The starting design was a 120-residue nanobody set against a cupin domain-containing protein from Sporomusa. Residues are numbered sequentially along each chain, not by an antibody scheme.

Target sequence: MSKCVKLDSLNWEQVRSGVCRKVVHGEGGTISLNKLAAGHEPKPHQHAHEQIAIILKGRTKFTVGNTVYELQENDIVVIPPNVVHFAEVIGDEDCYNLDVFVPRRGDYVETALGSEK

Starting nanobody: QVQLQESGGGLVQAGGSLRLSCAASGSIEIIYAVDWDRQAPGKQRELVATIFISGYTRYADSVKGRFTISRDNAKNTVYLQMNSLKPEDTAVYYCNAWILTRDQELNHYWGQGTQVTVSS

Backbone model:
């Protein structure tokens, strides 16, 4: 069954101070749009899912394992399964990045339409 | 196992300086980030400074221009140089760090804390 989701119609879910997201599930994967405030506290983490991240707006230093990438709009980083990673927002501008996870992140709750704030 | 050990705390007069050290030991593969936090009596713990594996640093507004975080990767040690100290800087200072061990476990470790007391 096909599905159409307009990200602007979804509420932001706060994950932690300075970090919000919107989640959409397919059968084989998950998309998460993230808003990272300038000055948010980065949290290193790892997971079994492969993650493909594209920077939609802003600039980051994106750590994957022991490698640090400087990323800006339209840059993509591919994060292998079980590799520690995190992003640091550079400058005063918020960063928006879109993550694709493969397989689906069943631990994420899909974001509801803007019926709640 | 990983341990963080703070040192360098003590009593100092207002306007003075101290350098705190946070030494990490144990089965360390990668240190991703090291924070200094502080907690004064009756107050919530607050982030003071961070240094990331990238070399990027951040500071709380209350300490900008007075405190400097730095690292010595050969010694697995992070420093907090605290200049122009004020009585309101009095607190227990904790280092904490995100560390990947050689067993590929990522954890957040905390030291025991070191007391800094700034007299007027």
């Amino acid at each position: 069954m096909s599905k159409c989701v307009k990200l602007d119609s979804l509420n932001w879910e706060q994950v932690r101070s300075g970090v919000c997201r919107k989640v959409v599930h397919g059968e084989g994967g998950t998309i998460s749009l993230n808003k990272l405030a300038a000055g948010h506290e980065p949290k290193p983490h790892q997971h079994a899912h492969e993650q493909i991240a594209i920077i939609l707006k802003g600039r980051t230093k994106f750590t994957v394992g022991n490698t640090v990438y400087e990323l800006q709009e339209n840059d993509i980083v591919v994060i292998p399964p079980n590799v520690v990673h995190f992003a640091e927002v550079i400058g005063d501008e918020d960063c928006y990045n879109l993550d694709v996870f493969v397989p689906r992140r069943g631990d994420y709750v899909e974001t509801a339409l803007g019926s709640e704030k | 196992q990983v341990q963080l050990q703070e040192s360098g705390g003590g009593l100092v007069q207002a306007g003075g300086s101290l350098r705190l050290s946070c030494a990490a030991s144990g089965s360390i593969e990668i240190i991703y980030a090291v924070d200094w936090d502080r907690q004064a009596p009756g107050k919530q713990r607050e982030l003071v400074a961070t240094i990331f594996i990238s070399g990027y640093t951040r500071y709380a507004d209350s300490v900008k221009g007075r405190f400097t975080i730095s690292r010595d990767n050969a010694k697995n040690t992070v420093y907090l140089q605290m200049n122009s100290l004020k009585p309101e800087d009095t607190a227990v200072y904790y280092c904490n760090a995100w560390i990947l061990t050689r067993d590929q476990e990522l954890n957040h470790y905390w030291g025991q804390g070191t007391q800094v007391t700034v007299s007027s």

All three binding loops reached the target. In CDR1, the binder's I30 touched target N66, while Y32 lay against P44, T63, G65, V84 and F86. In CDR2, the binder's F52, I53 and S54 met the target's P42 and strand residues T63, V68 and E88, and R58 reached its loop at G39 and H40. In CDR3, the binder's W98, L100 and L106 covered target residues K43 to H45 and V84.

Every structure and binding effect here was computed from a model of the interface, not measured. All mutations were in the binder, and each design was built from and compared with the best so far, called the reference.

The first design, R58Y, was predicted to impair binding severely. The arginine had hydrogen-bonded to the backbone of target G39 and H40, and with tyrosine the model found no reliable placement for the nanobody. A rigid ring probably could not stand in for a long, flexible hydrogen-bond donor.

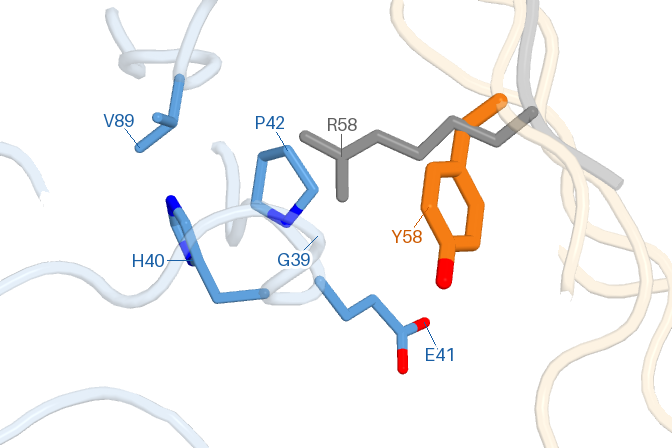
R58Y near target G39 and H40, with the old side chain gray, the new one orange and target residues blue. Here and below, any dashes link polar atoms that lie close in one sampled model; the discussion ignores those that don't recur across predictions.

Combining S54V, Y56N and L100S was predicted to impair binding greatly. In CDR2, S54 had hydrogen-bonded to target E88, which Y56 only grazed, and in CDR3, L100 had rested on target V84. Valine cannot make that bond and serine offers little nonpolar surface, but no dependable pose emerged, and the loss could not be assigned to one mutation.

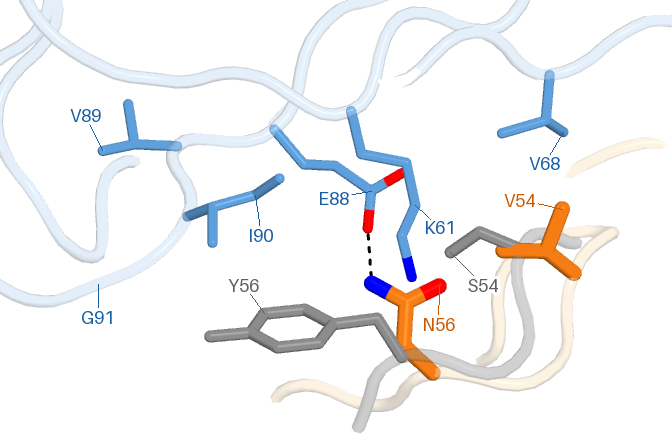
S54V and Y56N beside target K61, V68 and E88.

S54N was predicted to impair binding sharply. Serine had fitted against target V68 while bonding to E88, whereas asparagine left the complex without a trustworthy pose. Asparagine can also donate hydrogen bonds, so size or geometry seemed to matter beyond polarity.

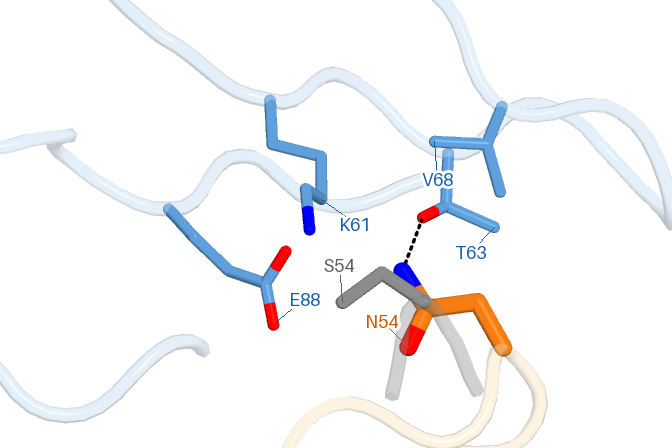
S54N among target K61, V68 and E88.

A33I, in CDR1, was predicted to improve binding. Alanine had made no consistent contact, but isoleucine reached the target's P42, P44 and F86, while the binder's Y32 gave up P44. Two prolines and a phenylalanine form a nonpolar patch, which the larger side chain probably covered better. This design became the reference.

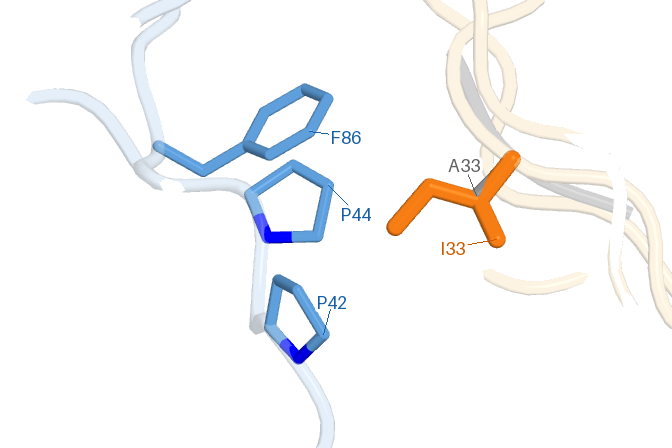
A33I facing target P42, P44 and F86.

For Y32M, the prediction was a large impairment of binding. Methionine kept target V84 and F86 and picked up P44, but lost the tyrosine's contacts with T63 and G65, including a hydrogen bond to the G65 backbone. Extra packing by binder residues 30, 52 and 53 apparently did not compensate.

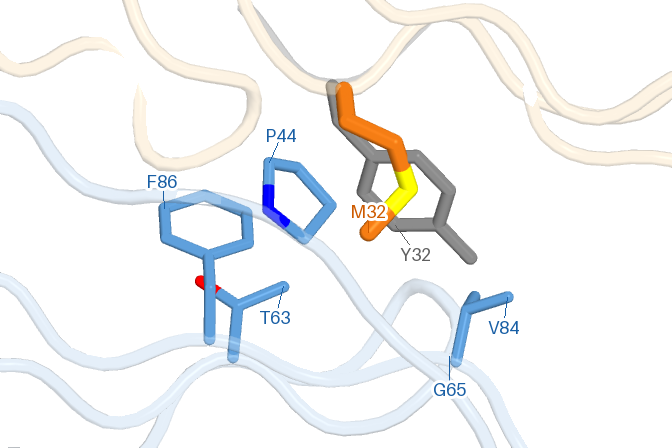
Y32M with target P44, T63, G65, V84 and F86.

D35G was predicted to leave binding essentially unchanged. This CDR1 aspartate had lain near the like-charged target E41 in the starting design, but it had no regular contact in the reference, and neither did glycine. There seemed to be little repulsion to relieve, and the mutation was not kept.

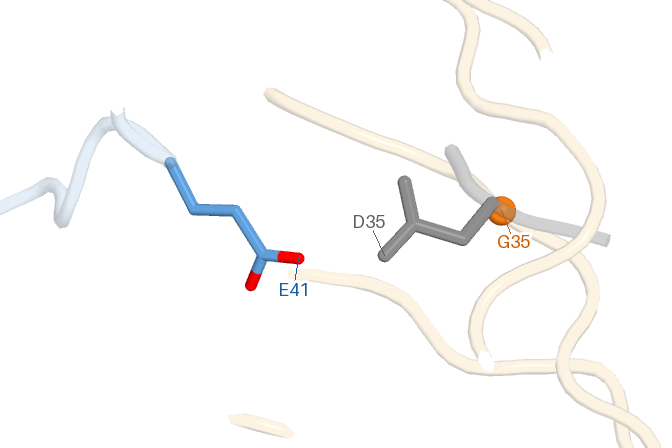
D35G near target E41.

Y32I was predicted to impair binding heavily. Like methionine, isoleucine sat on target P44, V84 and F86 without reaching T63 or G65. The binder's I30, I33 and I53 each lost a contact too, although F52 gained one and Q104 made a backbone hydrogen bond to target Q46. Hydrophobicity alone appeared insufficient at position 32.

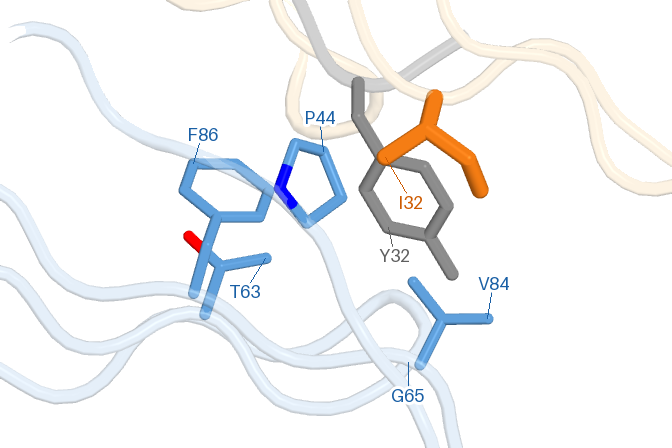
Y32I with target P44, T63, G65, V84 and F86.

With S54T, binding was predicted to be greatly impaired. Threonine still touched target V68, but lost the serine's contact with K61 and its hydrogen bond to E88, and the binder's I53, Y56 and R58 each shed a contact. Since threonine retains a hydroxyl, its extra methyl group may have crowded the site and displaced CDR2.

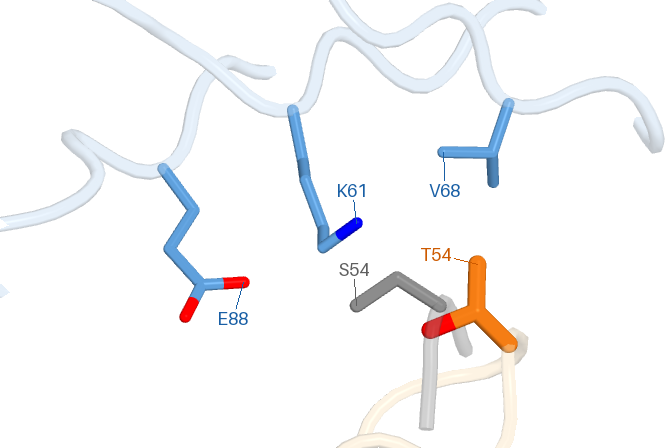
S54T among target K61, V68 and E88.

L100Y made no appreciable difference to predicted binding. In the reference, leucine only brushed target Q46 and V84, whereas tyrosine settled against V84. This CDR3 position seemed to have room for a ring without benefiting from it, so leucine stayed.

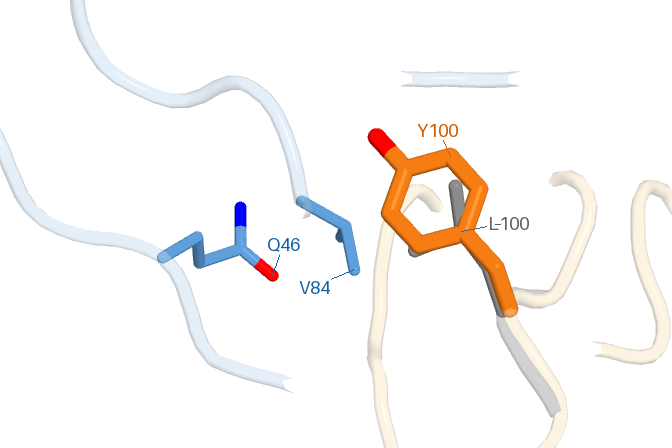
L100Y beside target Q46 and V84.

Together, F52A, I53F and Y56S in CDR2 were predicted to improve binding. Alanine at 52 gave up most of the ring's contact with target P42 and E88. Phenylalanine at 53 lay on target N66 and V68 instead of T63, and serine at 56 traded packing on target I90 for hydrogen bonds to K61 and E88. The binder's R58 lost its bond to target H40. The new packing and polar bonds may have outweighed the losses, though this design could not separate them. All three mutations entered the reference.

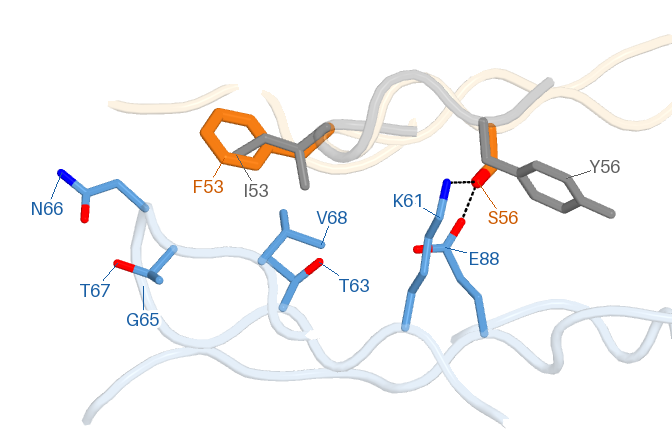
I53F and Y56S near target K61, T63, N66, V68 and E88.

R58K was predicted to have little effect on binding. Lysine preserved the hydrogen bond to the target's G39 backbone, the only one arginine made in this reference. Set beside the tyrosine result, this suggested that a long, positively charged donor was what mattered. Arginine was retained.

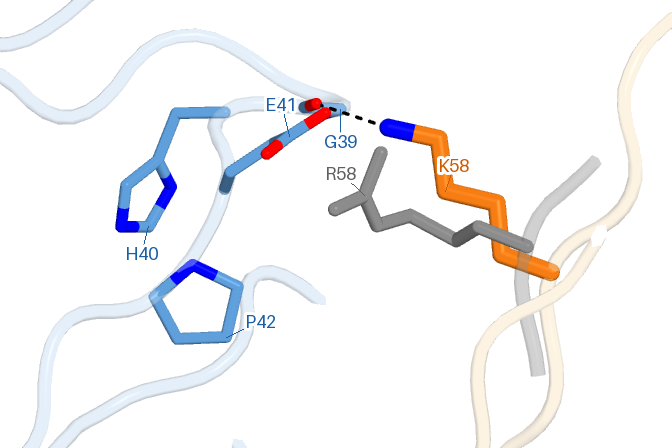
R58K next to target G39 and H40.

Predicted binding stayed about level with I30Y. Tyrosine kept the isoleucine's contact with target N66 and added a hydrogen bond to it, while the binder's F53 gained target T63. The added contacts did not explain the flat result, and the reference stood.

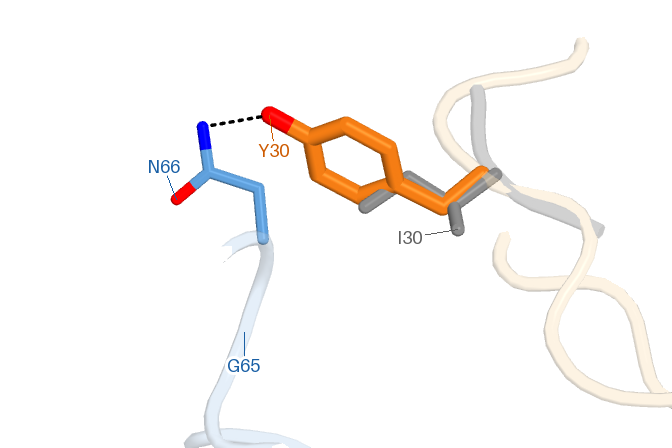
I30Y beside target G65 and N66.

S56E left predicted binding much as it was. In place of the serine's two hydrogen bonds, glutamate formed a salt bridge with target K61 and packed against K61, E88 and I90. Attraction to the lysine may have been offset by the nearby negative charge of E88. Serine remained.

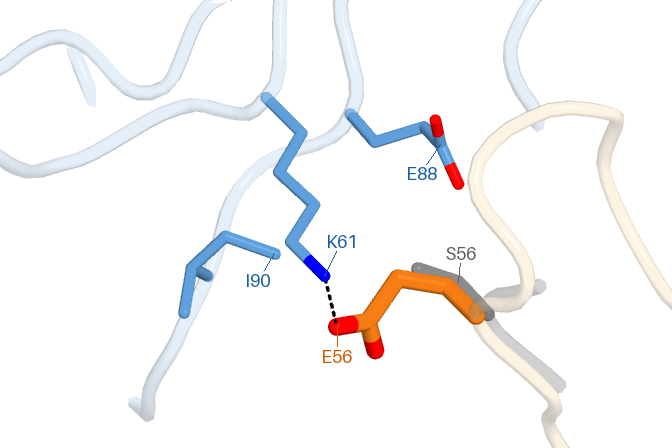
S56E among target K61, E88 and I90.

A52F, which restored the original residue, was predicted to improve binding. Where alanine had hardly reached target E88, the ring again covered P42 and E88. The binder's R58 regained its bond to target H40, and D35 no longer sat close to target E41. The earlier three-mutation gain therefore probably came from I53F, Y56S or both, in spite of F52A. This design became the reference.

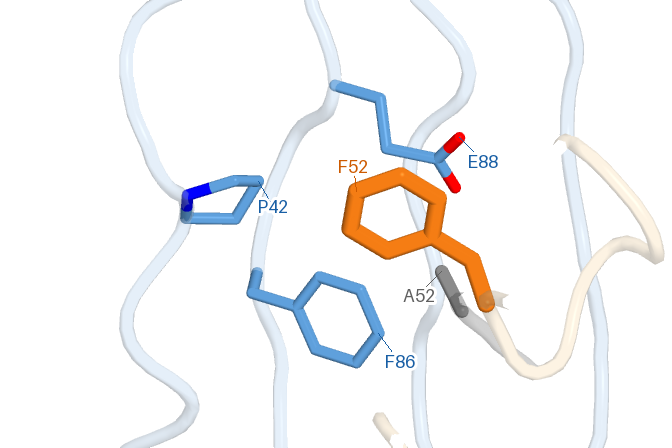
A52F against target P42, F86 and E88.

Y32L was predicted to impair binding. Leucine contacted target P44, V84 and F86 but missed T63 and G65. The binder's I30, F52 and F53 gained contacts, while L100 slipped off target V84. The penalty was smaller than with methionine or isoleucine, though measured against a different reference. All three lacked the bond to G65, which pointed to the tyrosine's reach and hydroxyl as important.

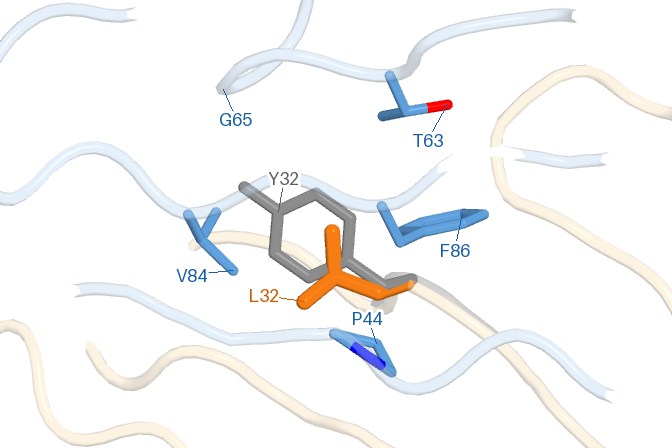
Y32L with target P44, T63, G65, V84 and F86.

The combination of I30V, Y32D and F52Y was predicted to impair binding drastically. The original residues had contacted target N66, the patch around V84 and F86, and P42 with E88, respectively, and the variant had no credible pose. A charged aspartate beside that nonpolar patch was a plausible cause, but the three mutations were not tested apart.

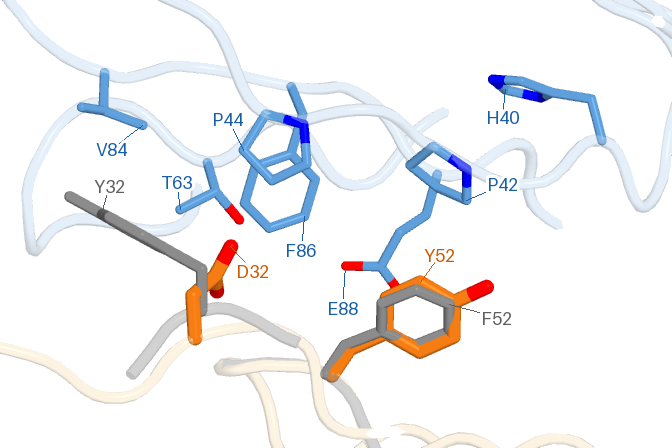
Y32D and F52Y laid onto the earlier design's pose, near target P42, P44, V84, F86 and E88.

The best design overall was the one made by A52F, which differed from the start by A33I, I53F and Y56S. It had a confidently modelled interface and was predicted to bind far better than the starting nanobody.

Final nanobody: QVQLQESGGGLVQAGGSLRLSCAASGSIEIIYIVDWDRQAPGKQRELVATIFFSGSTRYADSVKGRFTISRDNAKNTVYLQMNSLKPEDTAVYYCNAWILTRDQELNHYWGQGTQVTVSS

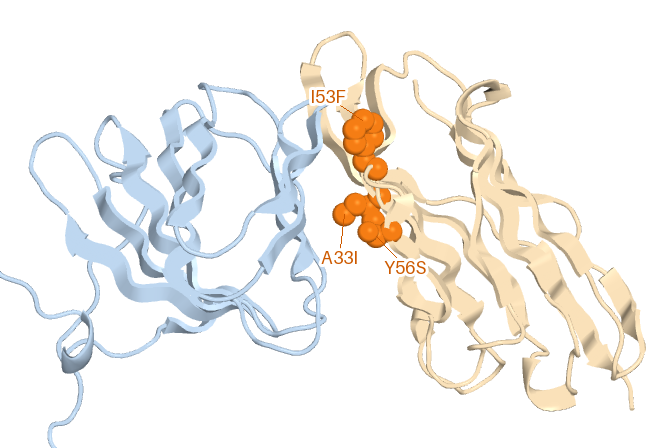
The whole final complex, with the target pale blue, the binder pale orange and side chains that differ from the start as orange spheres.

For this target, the predictions favored covering the nonpolar surface of P42, P44, V84 and F86 and making well-placed hydrogen bonds around it. On the binder, that meant tyrosine at 32 to reach the target's G65 backbone, isoleucine rather than alanine at 33, and phenylalanine at 52. They also favored a small serine at 54 for target E88, and arginine or lysine at 58 for the target's G39 backbone. Phenylalanine at 53 and serine at 56 were favored as a pair, with glutamate about as good at 56. The binder's W98 and L106 lay on the target loop around P44 but were never varied, while positions 30, 35 and 100 each tolerated a substitution without gain. The predictions argued against aliphatic replacements at 32, alanine at 52, even modest extra bulk at 54, and tyrosine at 58.